The target is guanosine polyphosphate synthetase/pyrophosphohydrolase from Eubacterium cellulosolvens.

Target sequence: MGTKQLVEAARIISKLAHKGQIDKQGFPYYLHPQTVASLVETDEEKITAYLHDTLEDTELKEADLRAVFGDEIMDAVRLLTHDSRDSYMDYVRKISENRLATVVKIADLTHNLDENRWSTDELPDYLRRKRKECYLPAMKLLKESLDVDE

Starting binder sequence: MEKLKRELRAFIKVVDPDSEKDINRAKELIRVALENIDEAPQEAFSLIDQLGDKMLNSFAIFVVRHVYKIKKES

In silico complex, binder last:
């Protein structure tokens, strides 16, 4: 089974595992990993994007996913899974040390920062706070991390 | 692959995602689709996707495990 086939497997696994979940705007949740995957380029990045919420939000077991997709992908997915014992910025700093996780998190933040997702002219107060305190600082840190490595 | 498509169309009409018999039938359909993955990958994944639409999200574990089996054998 080649890498392109593993990308399709990750898409289908992600869609099925998230089935029945609804996002805060009322859309099927599986559309989020698909959007994040559309914002990245390599096969490894797309697989990581499809799976990035599976450990947090689904009943899939890390060992089963790791057997299929390997350690490089699942180490990144593990980093992308927020441990509630870490502050948000400590979680982001750990991500910044892994290039695969960094690229996927930037795509995740790009989607979360997309104001066109909202049907109203004003963002909810909780989202304004999240953008100011979490998403924008995280985006800055992660993009600076990539620039240093160049 | 035409035989698999006919079987899937018939099964989808009557599937009960809580039935152990129907879950076992769904596992067999996925296995056959994955065994044909190299010859017609887009069709095989399309069939798995369509079947998954009729199953509960807990079915995802069986998809993962069958993908592992095919990967291991290749």
């Amino acid at each position: 089974m080649g890498t392109k086939q593993l990308v399709e497997a990750a898409r289908i696994i992600s869609k099925l595992a998230h089935k029945g979940q609804i996002d805060k705007q009322g859309f099927p949740y599986y559309l989020h990993p698909q959007t994040v995957a559309s914002l990245v380029e390599t096969d490894e990045e797309k697989i990581t994007a499809y799976l990035h919420d599976t450990l947090e939000d689904t009943e899939l077991k890390e060992a089963d996913l790791r057997a299929v997709f390997g350690d490089e992908i699942m180490d990144a997915v593990r980093l992308l899974t927020h441990d509630s014992r870490d502050s948000y910025m400590d979680y982001v700093r750990k991500i910044s040390e892994n290039r695969l996780a960094t690229v996927v998190k930037i795509a995740d933040l790009t989607h979360n920062l997309d104001e066109n997702r909202w049907s109203t002219d004003e963002l909810p107060d909780y989202l304004r706070r999240k953008r100011k305190e979490c998403y924008l600082p995280a985006m800055k840190l992660l993009k600076e991390s990539l620039d240093v490595d160049e | 692959m035409e035989k698999l498509k006919r079987e899937l169309r018939a099964f989808i009409k009557v599937v009960d995602p809580d039935s152990e018999k129907d879950i076992n039938r769904a596992k067999e359909l996925i296995r056959v689709a994955l065994e044909n993955i190299d010859e017609a990958p887009q069709e095989a994944f399309s069939l798995i996707d369509q079947l998954g639409d009729k199953m509960l999200n807990s079915f995802a574990i069986f998809v993962v495990r069958h993908v592992y089996k095919i990967k291991k054998e290749s």

All structures and binding changes described here are computational predictions, not experimental observations.

## Mutant 1

When F45I, G52R, V63W and K71V are put into the starting binder, predicted affinity falls sharply, and the complex cannot be modelled reliably. Binder Phe45 originally rests against target Gln5, Glu8, Ala9 and Ile12, while Lys71 lies against target Leu6 and Val68 and hydrogen-bonds to the Val68 backbone. The smaller replacements may not reach these partners. The starting design is kept.

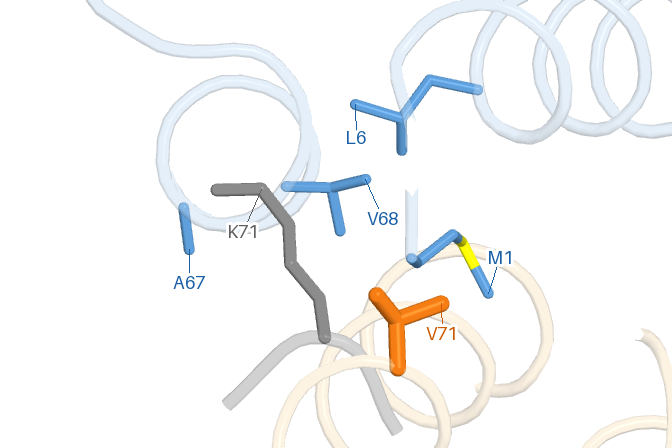
K71V overlaid on the starting pose near target Met1, Leu6, Ala67 and Val68, with the old side chain gray, the new one orange and target residues blue. Dashes in these pictures mark polar contacts in a single prediction; only those that persist from model to model count as bonds in the text.

## Mutant 2

When I37L, G52L and N57E are introduced, predicted binding declines steeply, with no dependable pose. In the starting design, binder Ile37 only grazes the target, whereas Gly52 and Asn57 hydrogen-bond to target Lys19. The Gly52 bond uses the binder backbone and need not depend on the side chain. The cause is unresolved, and the mutations are dropped.

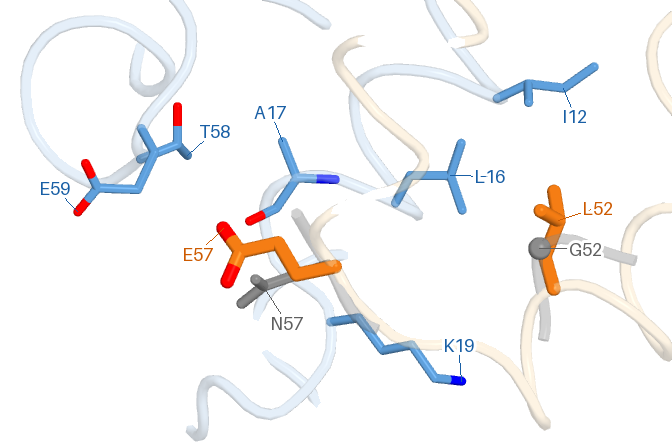
N57E and G52L with target Ile12, Leu16, Ala17 and Lys19.

## Mutant 3

P41N, F45M, D53E and V63A leave the binder much weaker in the prediction, its placement uncertain. Binder Asp53, in helix 3, normally forms a salt bridge with target Lys15. Glutamate keeps the charge but extends it farther, and methionine lacks the flat ring of Phe45. Either change could disturb the fit, but neither is tested alone. The starting design stays.

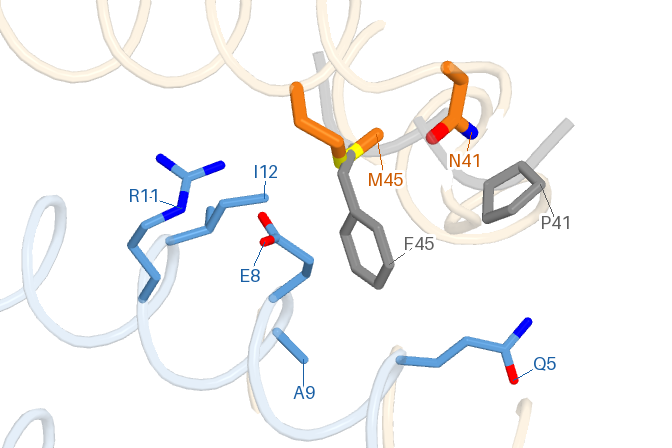
F45M and P41N with target Gln5, Glu8, Ala9, Arg11 and Ile12.

## Mutant 4

The binder bearing E39Q, P41D and N57Q is predicted to perform far below the starting design and has no credible pose. Binder Glu39 has no lasting target contact, and Pro41 only brushes target Gln5. Asn57 loses whatever fit its short side chain provides at target Ala17 and Lys19, and replacing the proline might loosen its loop. Nothing is carried forward.

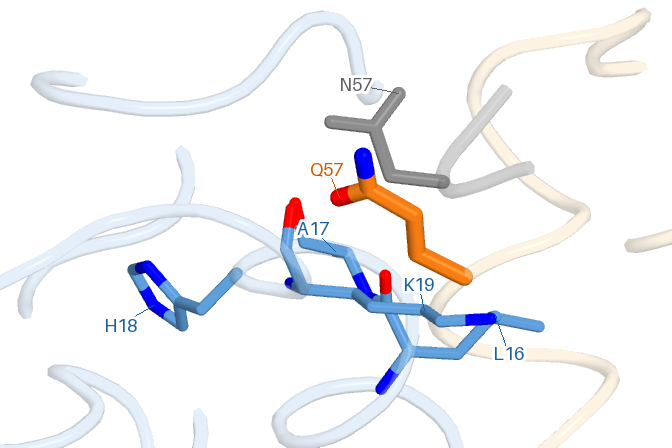
N57Q overlaid on the starting pose near target Leu16, Ala17, His18 and Lys19.

## Mutant 5

The binder is changed by D49Q, F59H, V64I and I70V. Severe impairment of predicted binding follows, with no reliable complex. Neutral glutamine cannot reproduce the salt bridges from binder Asp49 to target Arg11 and Lys15. In binder helix 4, histidine is a more polar partner for target Leu16, and isoleucine may crowd the site Val64 occupies among target Ile13, Leu60, Asp64 and Leu65. The mutant is set aside.

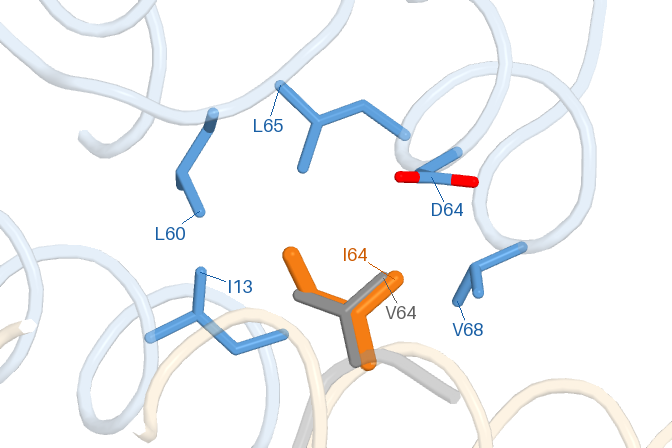
V64I with target Ile13, Leu60, Asp64, Leu65 and Val68.

## Mutant 6

Computationally, the binder carrying F45L, D49Y, R65K and S74L binds far less favorably than the starting design, and its position is unresolved. The binder again gives up the Phe45 ring and the Asp49 charge. The salt bridge from Arg65 to target Asp64 and the hydrogen bond from Ser74 to the target Met1 backbone are also at risk. The starting design is retained.

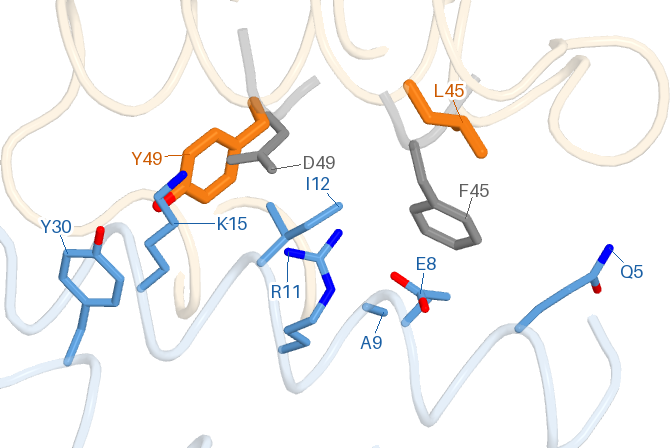
F45L and D49Y overlaid on the starting pose near target Glu8, Arg11, Ile12 and Lys15.

## Mutant 7

With D38Y, D49Q, V64Y and K71V in the binder, predicted affinity drops greatly, and no trustworthy pose emerges. Tyrosines replace binder Asp38, which hydrogen-bonds to target Gln5, and Val64, whose largely hydrophobic site may be too tight for a ring. D49Q and K71V recur from earlier weakened mutants, but their separate effects remain unknown. All are discarded.

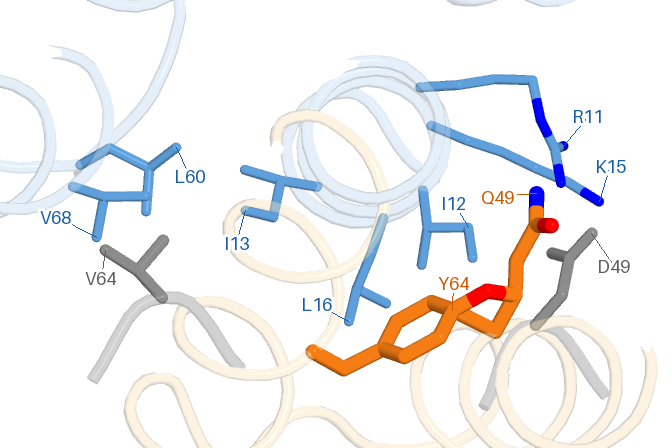
V64Y and D49Q overlaid on the starting pose near target Arg11, Ile13, Lys15 and Leu60.

## Mutant 8

When I48V, D49P, N57K and R65Q are introduced, modelled binding deteriorates markedly, without a dependable complex. The mutations remove the charges that binder Asp49 presents to target Arg11 and Lys15 and that Arg65 presents to target Asp64. Proline may also distort binder helix 3. The starting design remains in place.

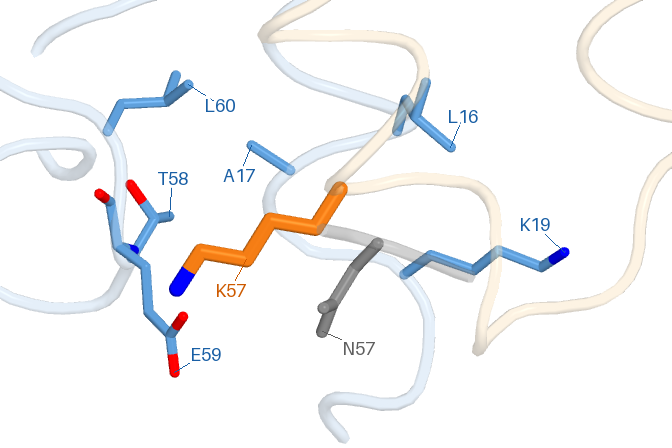
N57K overlaid on the starting pose near target Leu16, Ala17, Lys19 and Glu59.

## Mutant 9

A33H, E35D, G52L and L56Q leave the binder stronger in the prediction, and it becomes the best design so far. Binder Leu52 keeps the backbone hydrogen bond to target Lys19 and adds packing against target Ile12, Lys15 and Leu16, plausibly covering greasy surface that glycine cannot reach. His33 lies against target Glu8 and hydrogen-bonds to it, where alanine had no stable contact. Asp35 and Gln56 make only glancing contact.

Binder helix 2 also engages more closely: Ile30 meets target Ile12, and Leu34 meets Glu8 and forms a backbone hydrogen bond to Gln5. Binder Asp38 loses its bond to Gln5, and Phe45 leaves Gln5 and Ala9. G52L also appears in the weakened mutant 2, so any benefit depends on its context.

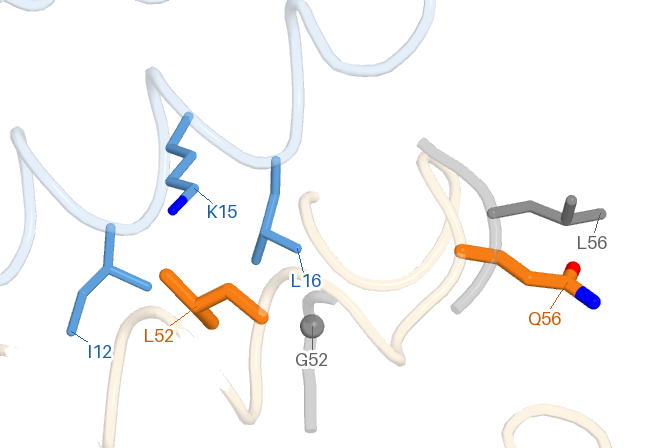
G52L and L56Q with target Ile12, Lys15 and Leu16.

## Mutant 10

The binder bearing K27L, I37V and I70L is predicted to outperform the best design so far and replaces it. Binder Val37 meets target Lys4, Gln5 and Glu8 just as isoleucine does, Leu70 stays against target Met1, and position 27 remains off the interface. Binder Leu34 gains target Ala9, but Ile30 loses its packing on Ile12, Asp38 a salt bridge to Lys4, and Tyr68 its contact with Val68. These contacts do not readily explain the gain.

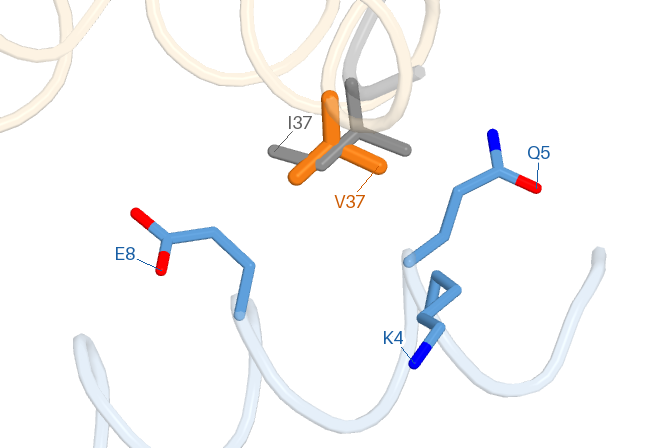
I37V with target Lys4, Gln5 and Glu8.

## Mutant 11

The binder is changed by V37Y, L70Y and K71L. Predicted binding is impaired, and mutant 10 is kept. Both tyrosines retain their predecessors' target partners, so the extra bulk reaches no new residue. Binder Leu71 rests on target Met1 and Val68 but cannot make lysine's hydrogen bond to the Val68 backbone. Binder Ser74 also loses its bond to the Met1 backbone. These polar losses may account for the decline.

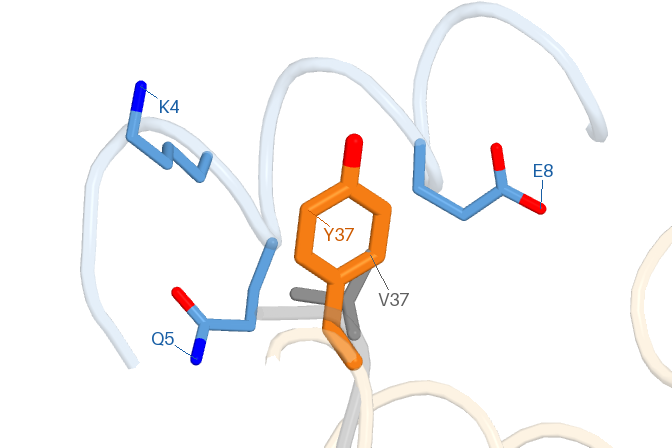
V37Y with target Lys4, Gln5 and Glu8.

## Mutant 12

Computationally, the binder carrying N57K, I61L and S74D binds comparably to the best design so far and is not adopted. Binder Lys57 packs against target Ala17 and Lys19, which asparagine now only skims, while position 61 remains marginal. Asp74 keeps the hydrogen bond to the target Met1 backbone and adds packing there. These positions appear tolerant, and N57K, also present in mutant 8, is not necessarily harmful.

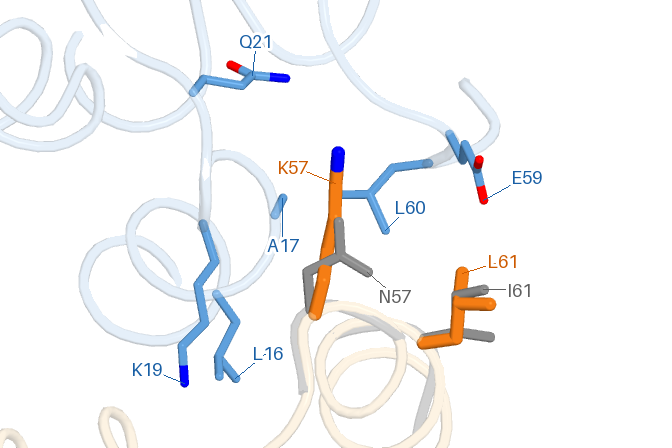
N57K and I61L with target Ala17, Lys19, Glu59 and Leu60.

## Mutant 13

When H33L, D35E and N57P are put into the binder, predicted affinity holds, and mutant 10 stays. Binder Leu33 still lies against target Glu8 but lacks histidine's hydrogen bond. Glu35 only brushes target Gln5, and Pro57 rests on target Lys19. Binder Ile30 and Asp49 gain packing on target Ile12 and Lys15, respectively. The lost bond is therefore either dispensable or compensated.

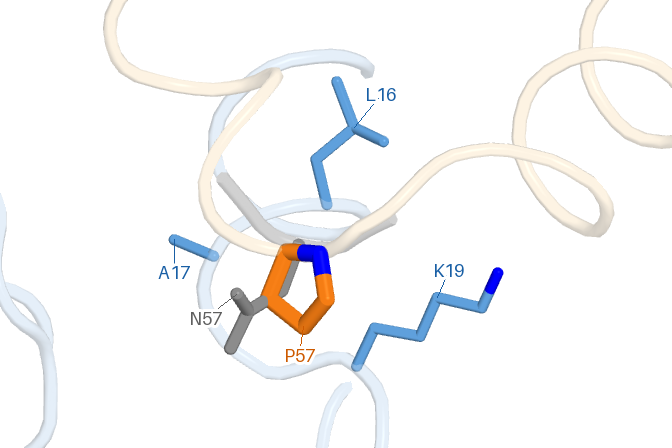
N57P with target Leu16, Ala17 and Lys19.

## Mutant 14

When D35E, V37I, L52E and L70I are introduced into the best design so far, predicted binding declines sharply, and no reliable pose remains. Binder positions 35, 37 and 70 revert to residues already accommodated in earlier complexes. This makes L52E the likeliest cause, since it would put a charge against hydrophobic target Ile12 and Leu16, although it is not isolated. The mutations are dropped.

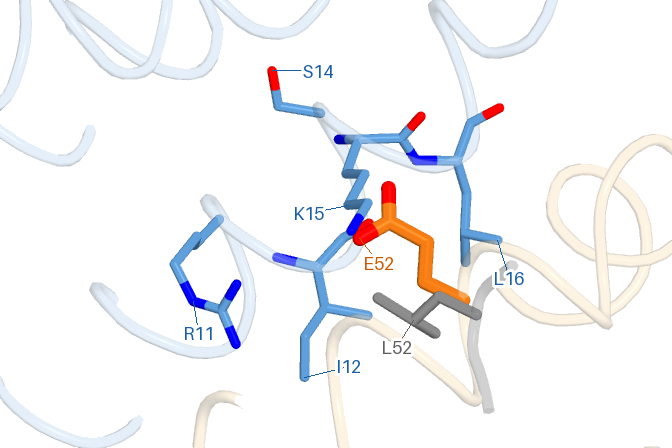
L52E overlaid on the pose of mutant 10 near target Ile12, Lys15 and Leu16.

## Mutant 15

L34E, V63I and L70F leave the binder far weaker in the prediction, without a convincing placement. Binder Leu34 normally packs against target Glu8 and Ala9, so glutamate there would bring like charges together. The larger side chains at binder positions 63 and 70 might also crowd target Ile13 and Met1. Mutant 10 is retained.

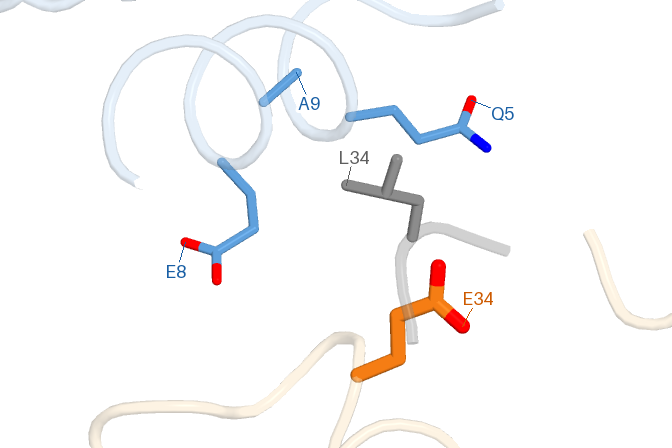
L34E overlaid on the pose of mutant 10 near target Gln5, Glu8 and Ala9.

## Mutant 16

The binder bearing I30V, D35N and I48F is predicted to perform like the best design so far and is not carried forward. Binder Phe48 takes over isoleucine's packing on target Ile12, and Asn35 gains a hydrogen bond to target Gln5. Val30 loses a faint contact with Ile12, and Lys71 no longer packs on target Val68. The small gains and losses may cancel.

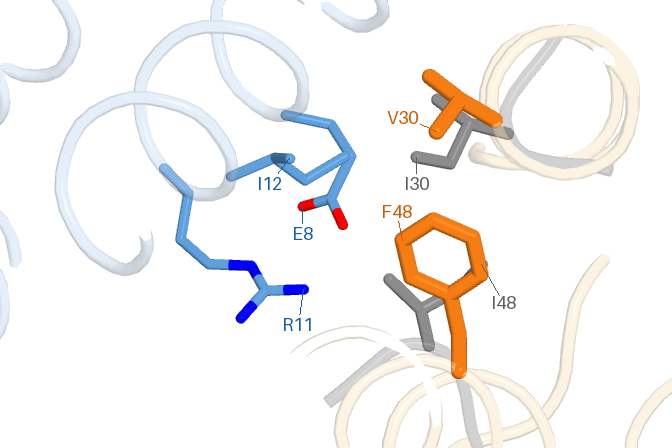
I48F and I30V with target Glu8, Arg11 and Ile12.

## Final design and target preferences

The best design overall is mutant 10, which carries K27L, A33H, E35D, I37V, G52L, L56Q and I70L. It is predicted to bind far better than the starting design, with a confidently modelled interface.

Final binder sequence: MEKLKRELRAFIKVVDPDSEKDINRALELIRVHLDNVDEAPQEAFSLIDQLLDKMQNSFAIFVVRHVYKLKKES

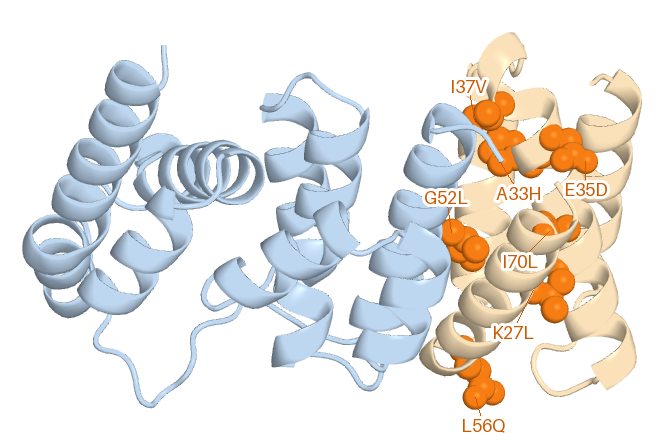
The final complex, with the target pale blue, the binder pale orange and side chains that differ from the start as orange spheres.

The predictions favor hydrophobic coverage of the target helix bearing Ala9, Ile12, Ile13 and Leu16. Binder Leu34, Ile48, Leu52, Phe59, Ala60, Val63, Val64 and Val67 provide it, while His33, Val37 and Phe45 lie against target Glu8. Beside this patch, the favored designs pair acidic binder Asp49 and Asp53 with target Lys15, and Asp49 with Arg11 as well, while the backbone at binder positions 52, 53 and 55 hydrogen-bonds to target Lys19. At the binder's C-terminus, they place Leu70 against target Met1 and keep side chains at 71 and 74 that can bond to the target backbone.

Binder positions 33, 35, 48, 57, 61 and 74 tolerate some variation. The predictions disfavor combinations that put acidic residues at 34 or 52, remove the charge at 49 or 71, replace Phe45, enlarge Val64 or place an aromatic ring at 70. Because every mutant combines several mutations, each of these position-specific preferences is an inference.